The target was a Hyphomicrobiales protein containing a cellulose synthase operon C C-terminal domain, and the sequence used may represent a single domain. Its site comprised a face of β-strands, the C-terminal strand alongside it and a neighbouring loop. All structures and outcomes described here were computed, and none was measured.

Target sequence: MRLTLETWTDLSKRLFLSADASYGSAFQEYWELTRIGYRLGNVFAVGLEGGILGNQEYDAGRGGGFVRGTFKALEATLSGGFTGDYLLSEPSGYVALNLYRSF

Starting binder: SPYILIINIFVPLNGAPVIVHVLVLGPADPDDPDDPDDPKYVVKIYDADGNLLIEIVKDVDDDPDAVEDLLAAHDLEGARMFREALRRARR

The two are predicted to dock like this:
Amino acid sequence: MRLTLETWTDLSKRLFLSADASYGSAFQEYWELTRIGYRLGNVFAVGLEGGILGNQEYDAGRGGGFVRGTFKALEATLSGGFTGDYLLSEPSGYVALNLYRSF
Amino acid sequence: SPYILIINIFVPLNGAPVIVHVLVLGPADPDDPDDPDDPKYVVKIYDADGNLLIEIVKDVDDDPDAVEDLLAAHDLEGARMFREALRRARR
Repeated sequence: MRLTLETWTDLSKRLFLSADASYGSAFQEYWELTRIGYRLGNVFAVGLEGGILGNQEYDAGRGGGFVRGTFKALEATLSGGFTGDYLLSEPSGYVALNLYRSF
Repeated sequence: SPYILIINIFVPLNGAPVIVHVLVLGPADPDDPDDPDDPKYVVKIYDADGNLLIEIVKDVDDDPDAVEDLLAAHDLEGARMFREALRRARR
């Protein structure tokens, strides 16, 4: 069984809050990603992100910032921050790049 | 029906493995768009020296929850984008 939550809320013309979550009962696996962002015109947004993730064996958190560019058919997000314990690793900084394009 | 490309790269700065996820959704044979059952997703995990440790290639119809869980252990935005892409491909 898997439960999901996806929300988006505009707090103002420029400020938004998003939250996405998932829970899988097989290993009590869960993850959650929340962002608060500020729009810089129609293309770019910048903001803060935070998340938690885990299962029966571990729990971890992360926090950082992101920059997102949204062009009609392309979405690109560059993020970075700090993640806690994760897959038996020590806490670490992180950098991530995520690209979505439809044709 | 969209032809979707996702690329996710997550780099832990402590030397833990880098995860790269490539998802291509669309007809497996572009000359036969009526056969949508062959979309693929590829997850690649590299060590800090750039050596490929693991490569997983799966059809979309296999166990997408397992791919989401693998991504979420590393790249939360990657897991979110994967879920969004699958939703769009299945409509």

The binder, 91 residues long, paired its first strand with target residues G93 to F103 and laid two helices across the sheet. At each step, a script made replacements in the incumbent, the best design so far.

## Step 1: A73M and A79I

Predicted engagement of the target by the A73M/A79I variant persisted essentially unchanged. In helix 1, M73 only grazed target L53 and Y58, as alanine had, while in helix 2, I79 kept alanine's contact with target W31. The extra bulk apparently added little, and the incumbent stayed.

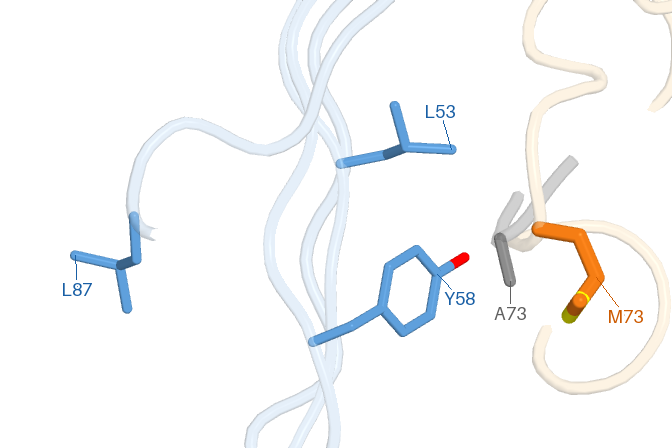
A73M near target L53, Y58 and L87, with the old side chain gray, the new one orange and target residues blue. Throughout, dashed lines are the polar contacts of just the one model drawn; a bond that most other predictions lack is treated as absent in the text.

## Step 2: L5I, D65N and E68Q

L5I, D65N and E68Q together were predicted to be strongly unfavorable for binding. I5 preserved strand pairing, but neutralizing the two helix 1 acids removed their salt bridges to target R2, and position 68 lost target W31. The pose shifted, plausibly for want of that anchor, and the variant was discarded.

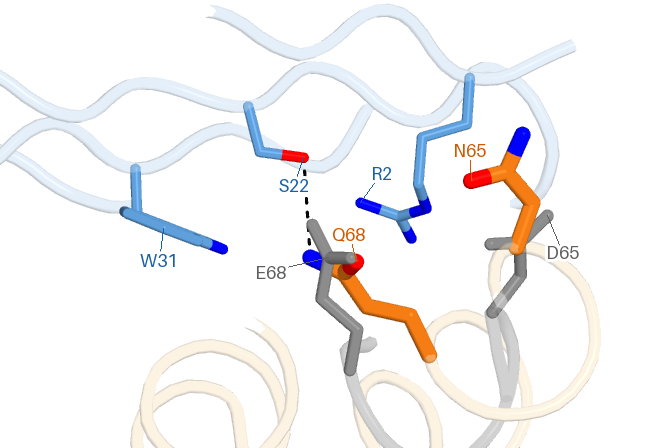
E68Q and D65N beside target R2, S22 and W31, with the old binder overlaid on the new pose.

## Step 3: L13D and D75E

With L13D and D75E, predicted affinity was far below the incumbent's. Loop residue L13 had packed against target G93, Y94 and V95; aspartate, short and charged, retained only G93. E75 gained a salt bridge to target R62, but the pair was dropped, perhaps undone by the lost hydrophobic contact.

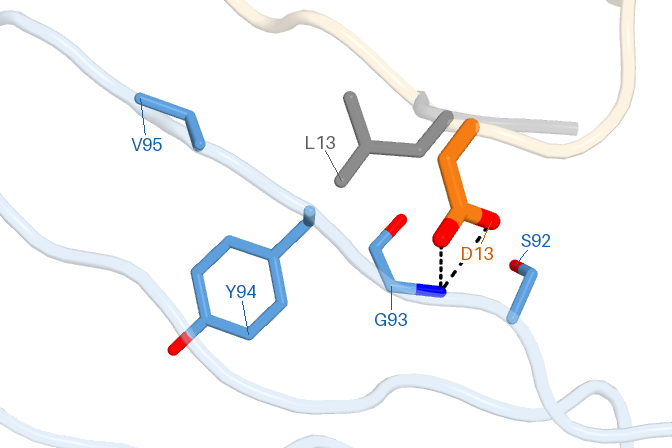
L13D beside target S92, G93, Y94 and V95.

## Step 4: S1G, Y41F and R88H

Modelled engagement intensified with S1G, Y41F and R88H. Positions 1 and 41 made no persistent target contact before or after. In helix 2, H88 kept arginine's hydrogen bond to target Y100 but not its packing, while binder E84 now rested on that ring. The contacts did not clearly explain the gain. This variant became the incumbent.

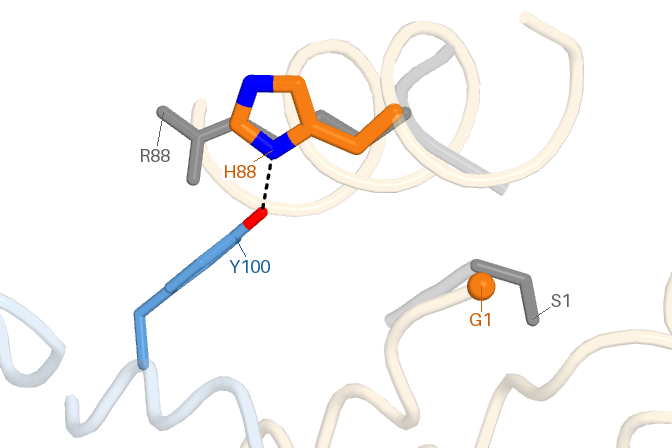
R88H and S1G, shown with target Y100.

## Step 5: F10G and D75E

F10G with D75E was predicted to be highly unfavorable, yielding no reliable complex, and was rejected. In the first strand, F10 had lain against target R62, Y94 and A96, while loop residue D75 hydrogen-bonded to target N98. Glycine removes the ring and favors strands poorly, either of which could have mattered.

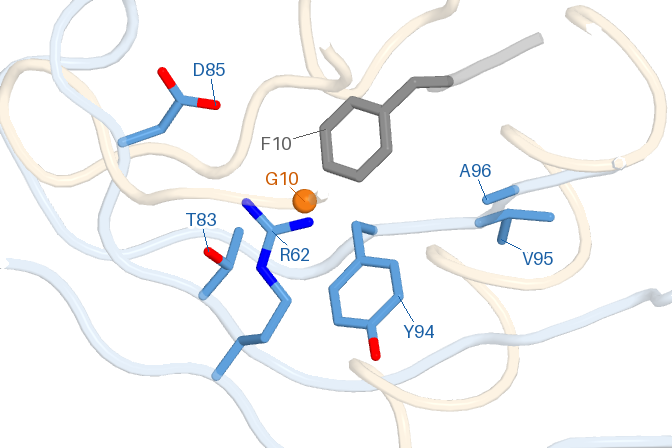
F10G overlaid on the earlier pose, near target R62, Y94 and A96.

## Step 6: N14I and M81W

N14I with M81W had much lower predicted affinity and was set aside. In the loop, I14 lost a backbone hydrogen bond to target S92. Flexible M81 in helix 2 had fitted among target E75, N98, L99 and Y100, whereas tryptophan merely brushed N98 in a shifted pose, suggesting that its rigid ring did not fit.

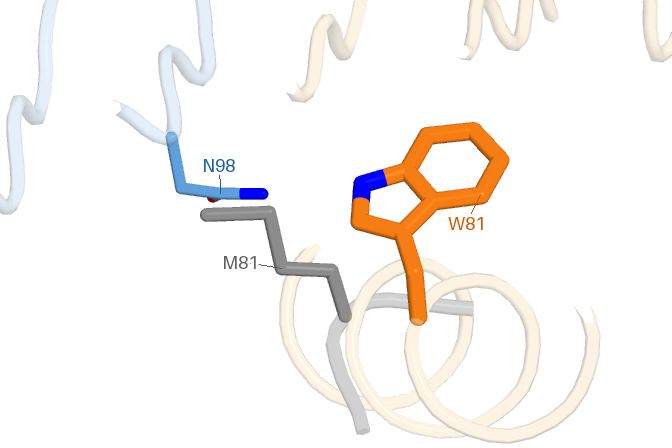
M81W near target N98, with the old binder overlaid on the new pose.

## Step 7: P12N and A85W

Predicted engagement waned sharply with P12N and A85W, leaving no dependable pose and the incumbent in place. P12, ending the first strand, had scarcely contacted target S92 and G93, but its ring may have set the backbone's course. In helix 2, A85 had sat against target Y100, possibly leaving no room for tryptophan.

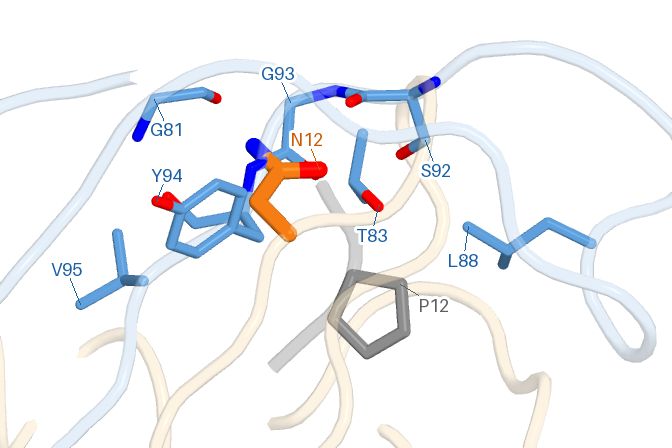
P12N overlaid on the earlier pose, near target S92, G93 and Y94.

## Step 8: L70Q and F82Y

L70Q with F82Y was predicted to be favorable for binding. Neither helical position contacted the target consistently, before or after, so any effect was probably indirect. Binder E77, R80 and R83 gained contacts with target T77, L33 and T4, respectively, hinting that helix 2 had settled differently. Both replacements entered the incumbent.

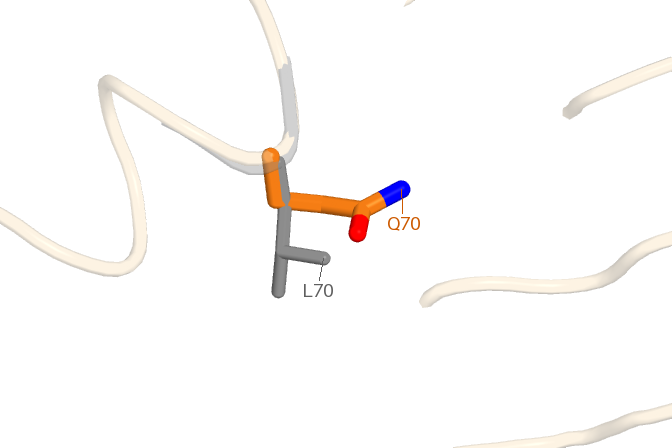
L70Q, with no target residue close enough to be drawn.

## Step 9: E68L and E77R

Predicted affinity was far lower with E68L and E77R, and neither was kept. Leucine gave up the salt bridge to target R2 and the hydrogen bonds to target S22 and W31. Arginine exchanged a salt bridge with target R35 for one with target E75, but approached target R68, where repulsion would be expected.

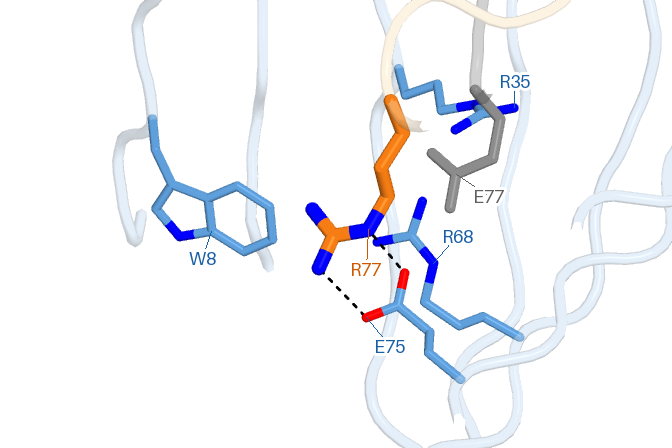
E77R near target R35, R68 and E75, with the old binder overlaid on the new pose.

## Step 10: P12R and H74L

Modelled engagement fell steeply with P12R and H74L, and the variant, lacking a credible pose, was dropped. H74, ending helix 1, had packed against target Y86 and L87 and bonded through its backbone to target R62. Either disturbing these contacts or losing the proline's rigidity could have been responsible.

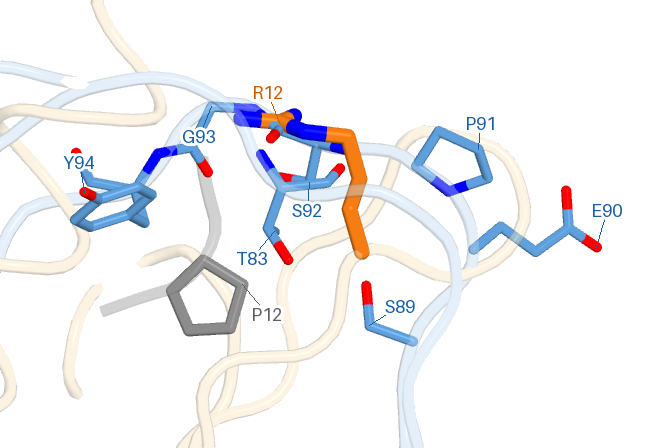
P12R overlaid on the earlier pose, near target S89 to Y94.

## Step 11: P2G, L13E and R87L

P2G, L13E and R87L were jointly predicted to be very unfavorable, gave no trustworthy complex and were discarded. P2 had only skimmed target F103. The likelier costs were placing an acid, again, where L13 met target Y94 and V95, and removing the salt bridge from R87 in helix 2 to target E6.

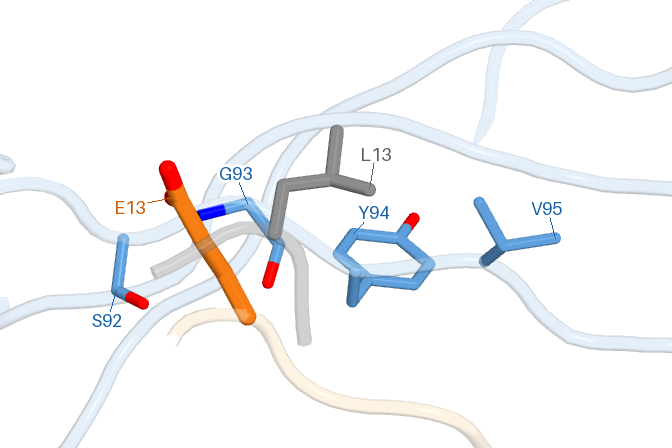
L13E beside target S92, G93, Y94 and V95.

## Step 12: F10Q and P12A

F10Q with P12A had far lower predicted affinity, with no reliable placement, and the incumbent stood. F10 had by then also reached target Y86, and polar glutamine would poorly mimic a flat ring among tyrosines. The simultaneous loss of P12 prevented assigning a cause.

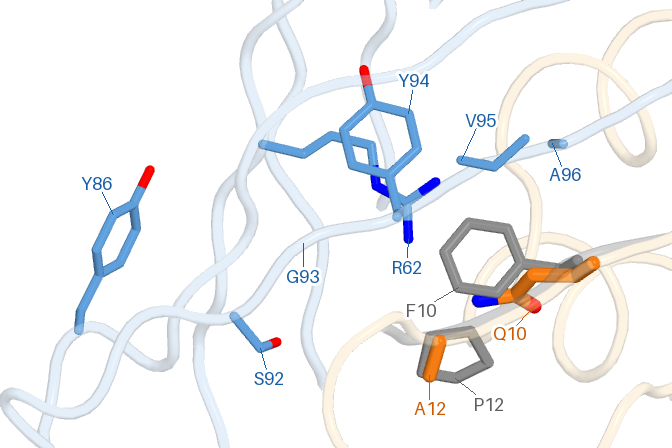
F10Q and P12A near target R62, Y86, Y94 and A96.

## Step 13: V11W, A73H and L76K

Predicted engagement weakened greatly with V11W, A73H and L76K, which were rejected. W11 preserved strand pairing with target V95, and H73 met target F27 in a shifted pose. L76, opening helix 2, had covered target W31, L33, G51, L53 and R62. Lysine kept only L53 and turned toward target N55 and Y58, as though its charge avoided that largely hydrophobic patch.

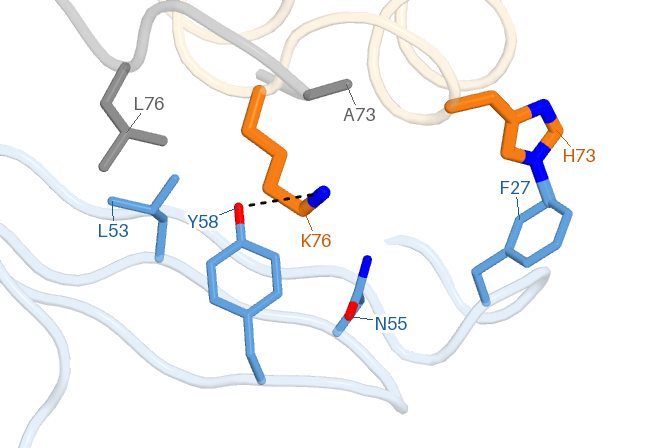
L76K and A73H near target F27, L53, N55 and Y58, with the old binder overlaid on the new pose.

## Step 14: L5F, A16S and D75E

L5F, A16S and D75E were predicted to be markedly unfavorable together and were not retained. F5 kept leucine's contacts with target R101 and F103, and loop position 16 remained uninvolved. The pose shifted, and binder N8 and E75 both lacked the earlier hydrogen bonds to target N98. D75E was never tried alone, so its share remained uncertain.

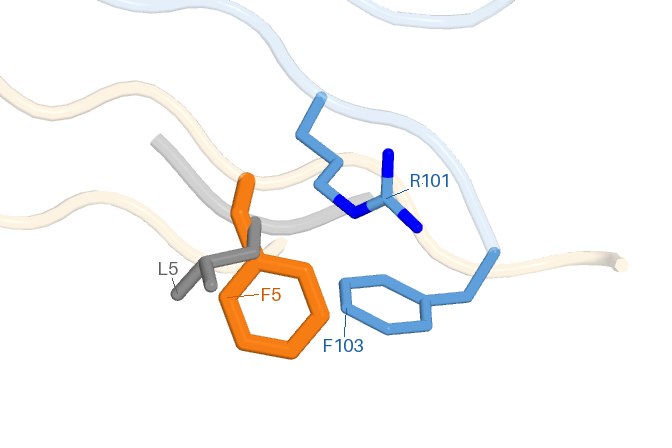
L5F beside target R101 and F103.

## Step 15: I7M and P12A

Predicted affinity was much lower with I7M and P12A, no convincing pose emerged, and the incumbent remained. I7 had paired with target L99 through its backbone, which methionine could also do, although it favors strands less. Suspicion again fell on the loss of P12.

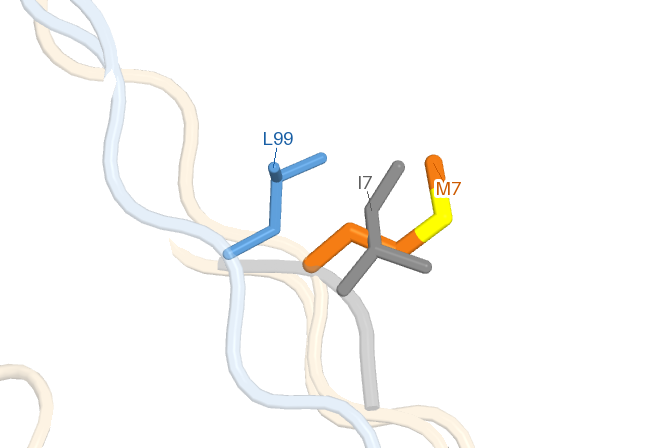
I7M beside target L99.

## Step 16: P2S, N14D and L76M

Modelled engagement declined greatly with P2S, N14D and L76M, and the variant was dropped. S2 added a backbone hydrogen bond to target F103, and M76 reproduced leucine's contacts. D14, however, lost asparagine's hydrogen bonds to target E90 and S92, making it the likeliest cause: a carboxylate cannot donate as an amide does.

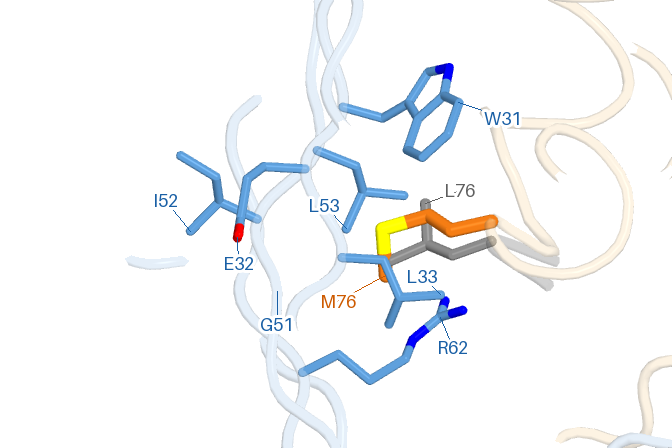
L76M among target W31, L33, G51, L53 and R62.

## Step 17: N8L, A73V and E77T

N8L, A73V and E77T were predicted to be strongly unfavorable in combination and were discarded. L8 touched target N98 without asparagine's hydrogen bond, and V73 met target F27 as the pose shifted. The shorter threonine at binder position 77 lost every persistent contact, including the salt bridge to target R35. These polar links may have held the binder in register.

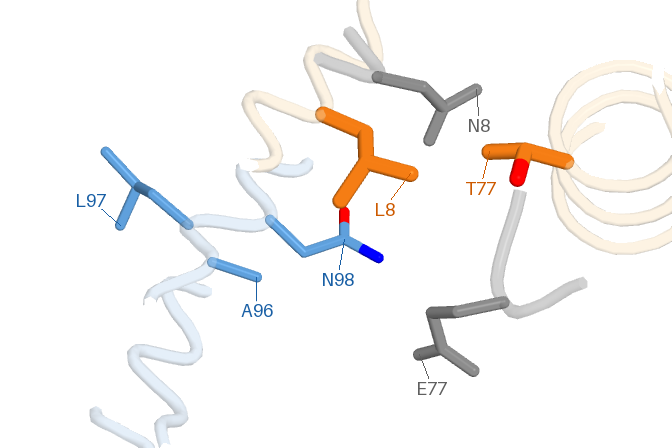
E77T and N8L near target A96, L97 and N98, with the old binder overlaid on the new pose.

## The resulting design and the target's preferences

The best design came from step 8 and carried S1G, Y41F, L70Q, F82Y and R88H. Its interface was modelled with confidence, and it was predicted to bind far better than the starting design.

Final binder: GPYILIINIFVPLNGAPVIVHVLVLGPADPDDPDDPDDPKFVVKIYDADGNLLIEIVKDVDDDPDAVEDQLAAHDLEGARMYREALRHARR

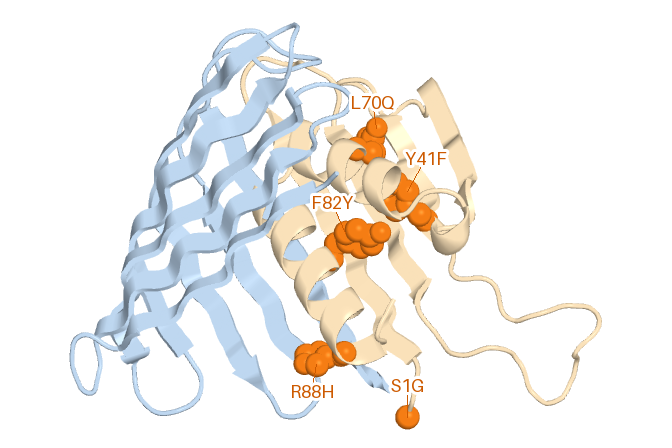
The final complex, with the target pale blue, the binder pale orange and side chains differing from the start as orange spheres.

Because replacements always came in groups, preferences at single positions remained inferences. The predictions favored an intact first strand paired with target G93 to F103, followed closely by the binder's own loop contacts with target S92. Here they favored an aromatic ring at binder position 10, proline at 12, a hydrophobic side chain at 13, and asparagines at 8 and 14 for hydrogen bonding.

Across the sheet, they favored acids at binder positions 65 and 68 facing target R2, glutamate at 77 facing target R35, and arginines at 83 and 87 facing target E6. Binder L76 supplied hydrophobic cover near target W31, flexible M81 and small A85 fitted beside target Y100, and the short D75 bonded to target N98. The modelled gains came from peripheral changes that left this core intact. The predictions disfavored designs that put charge at 13, 14 or 76, placed tryptophan at 81 or 85, replaced P12, or broke the salt bridges to target R2 and R35.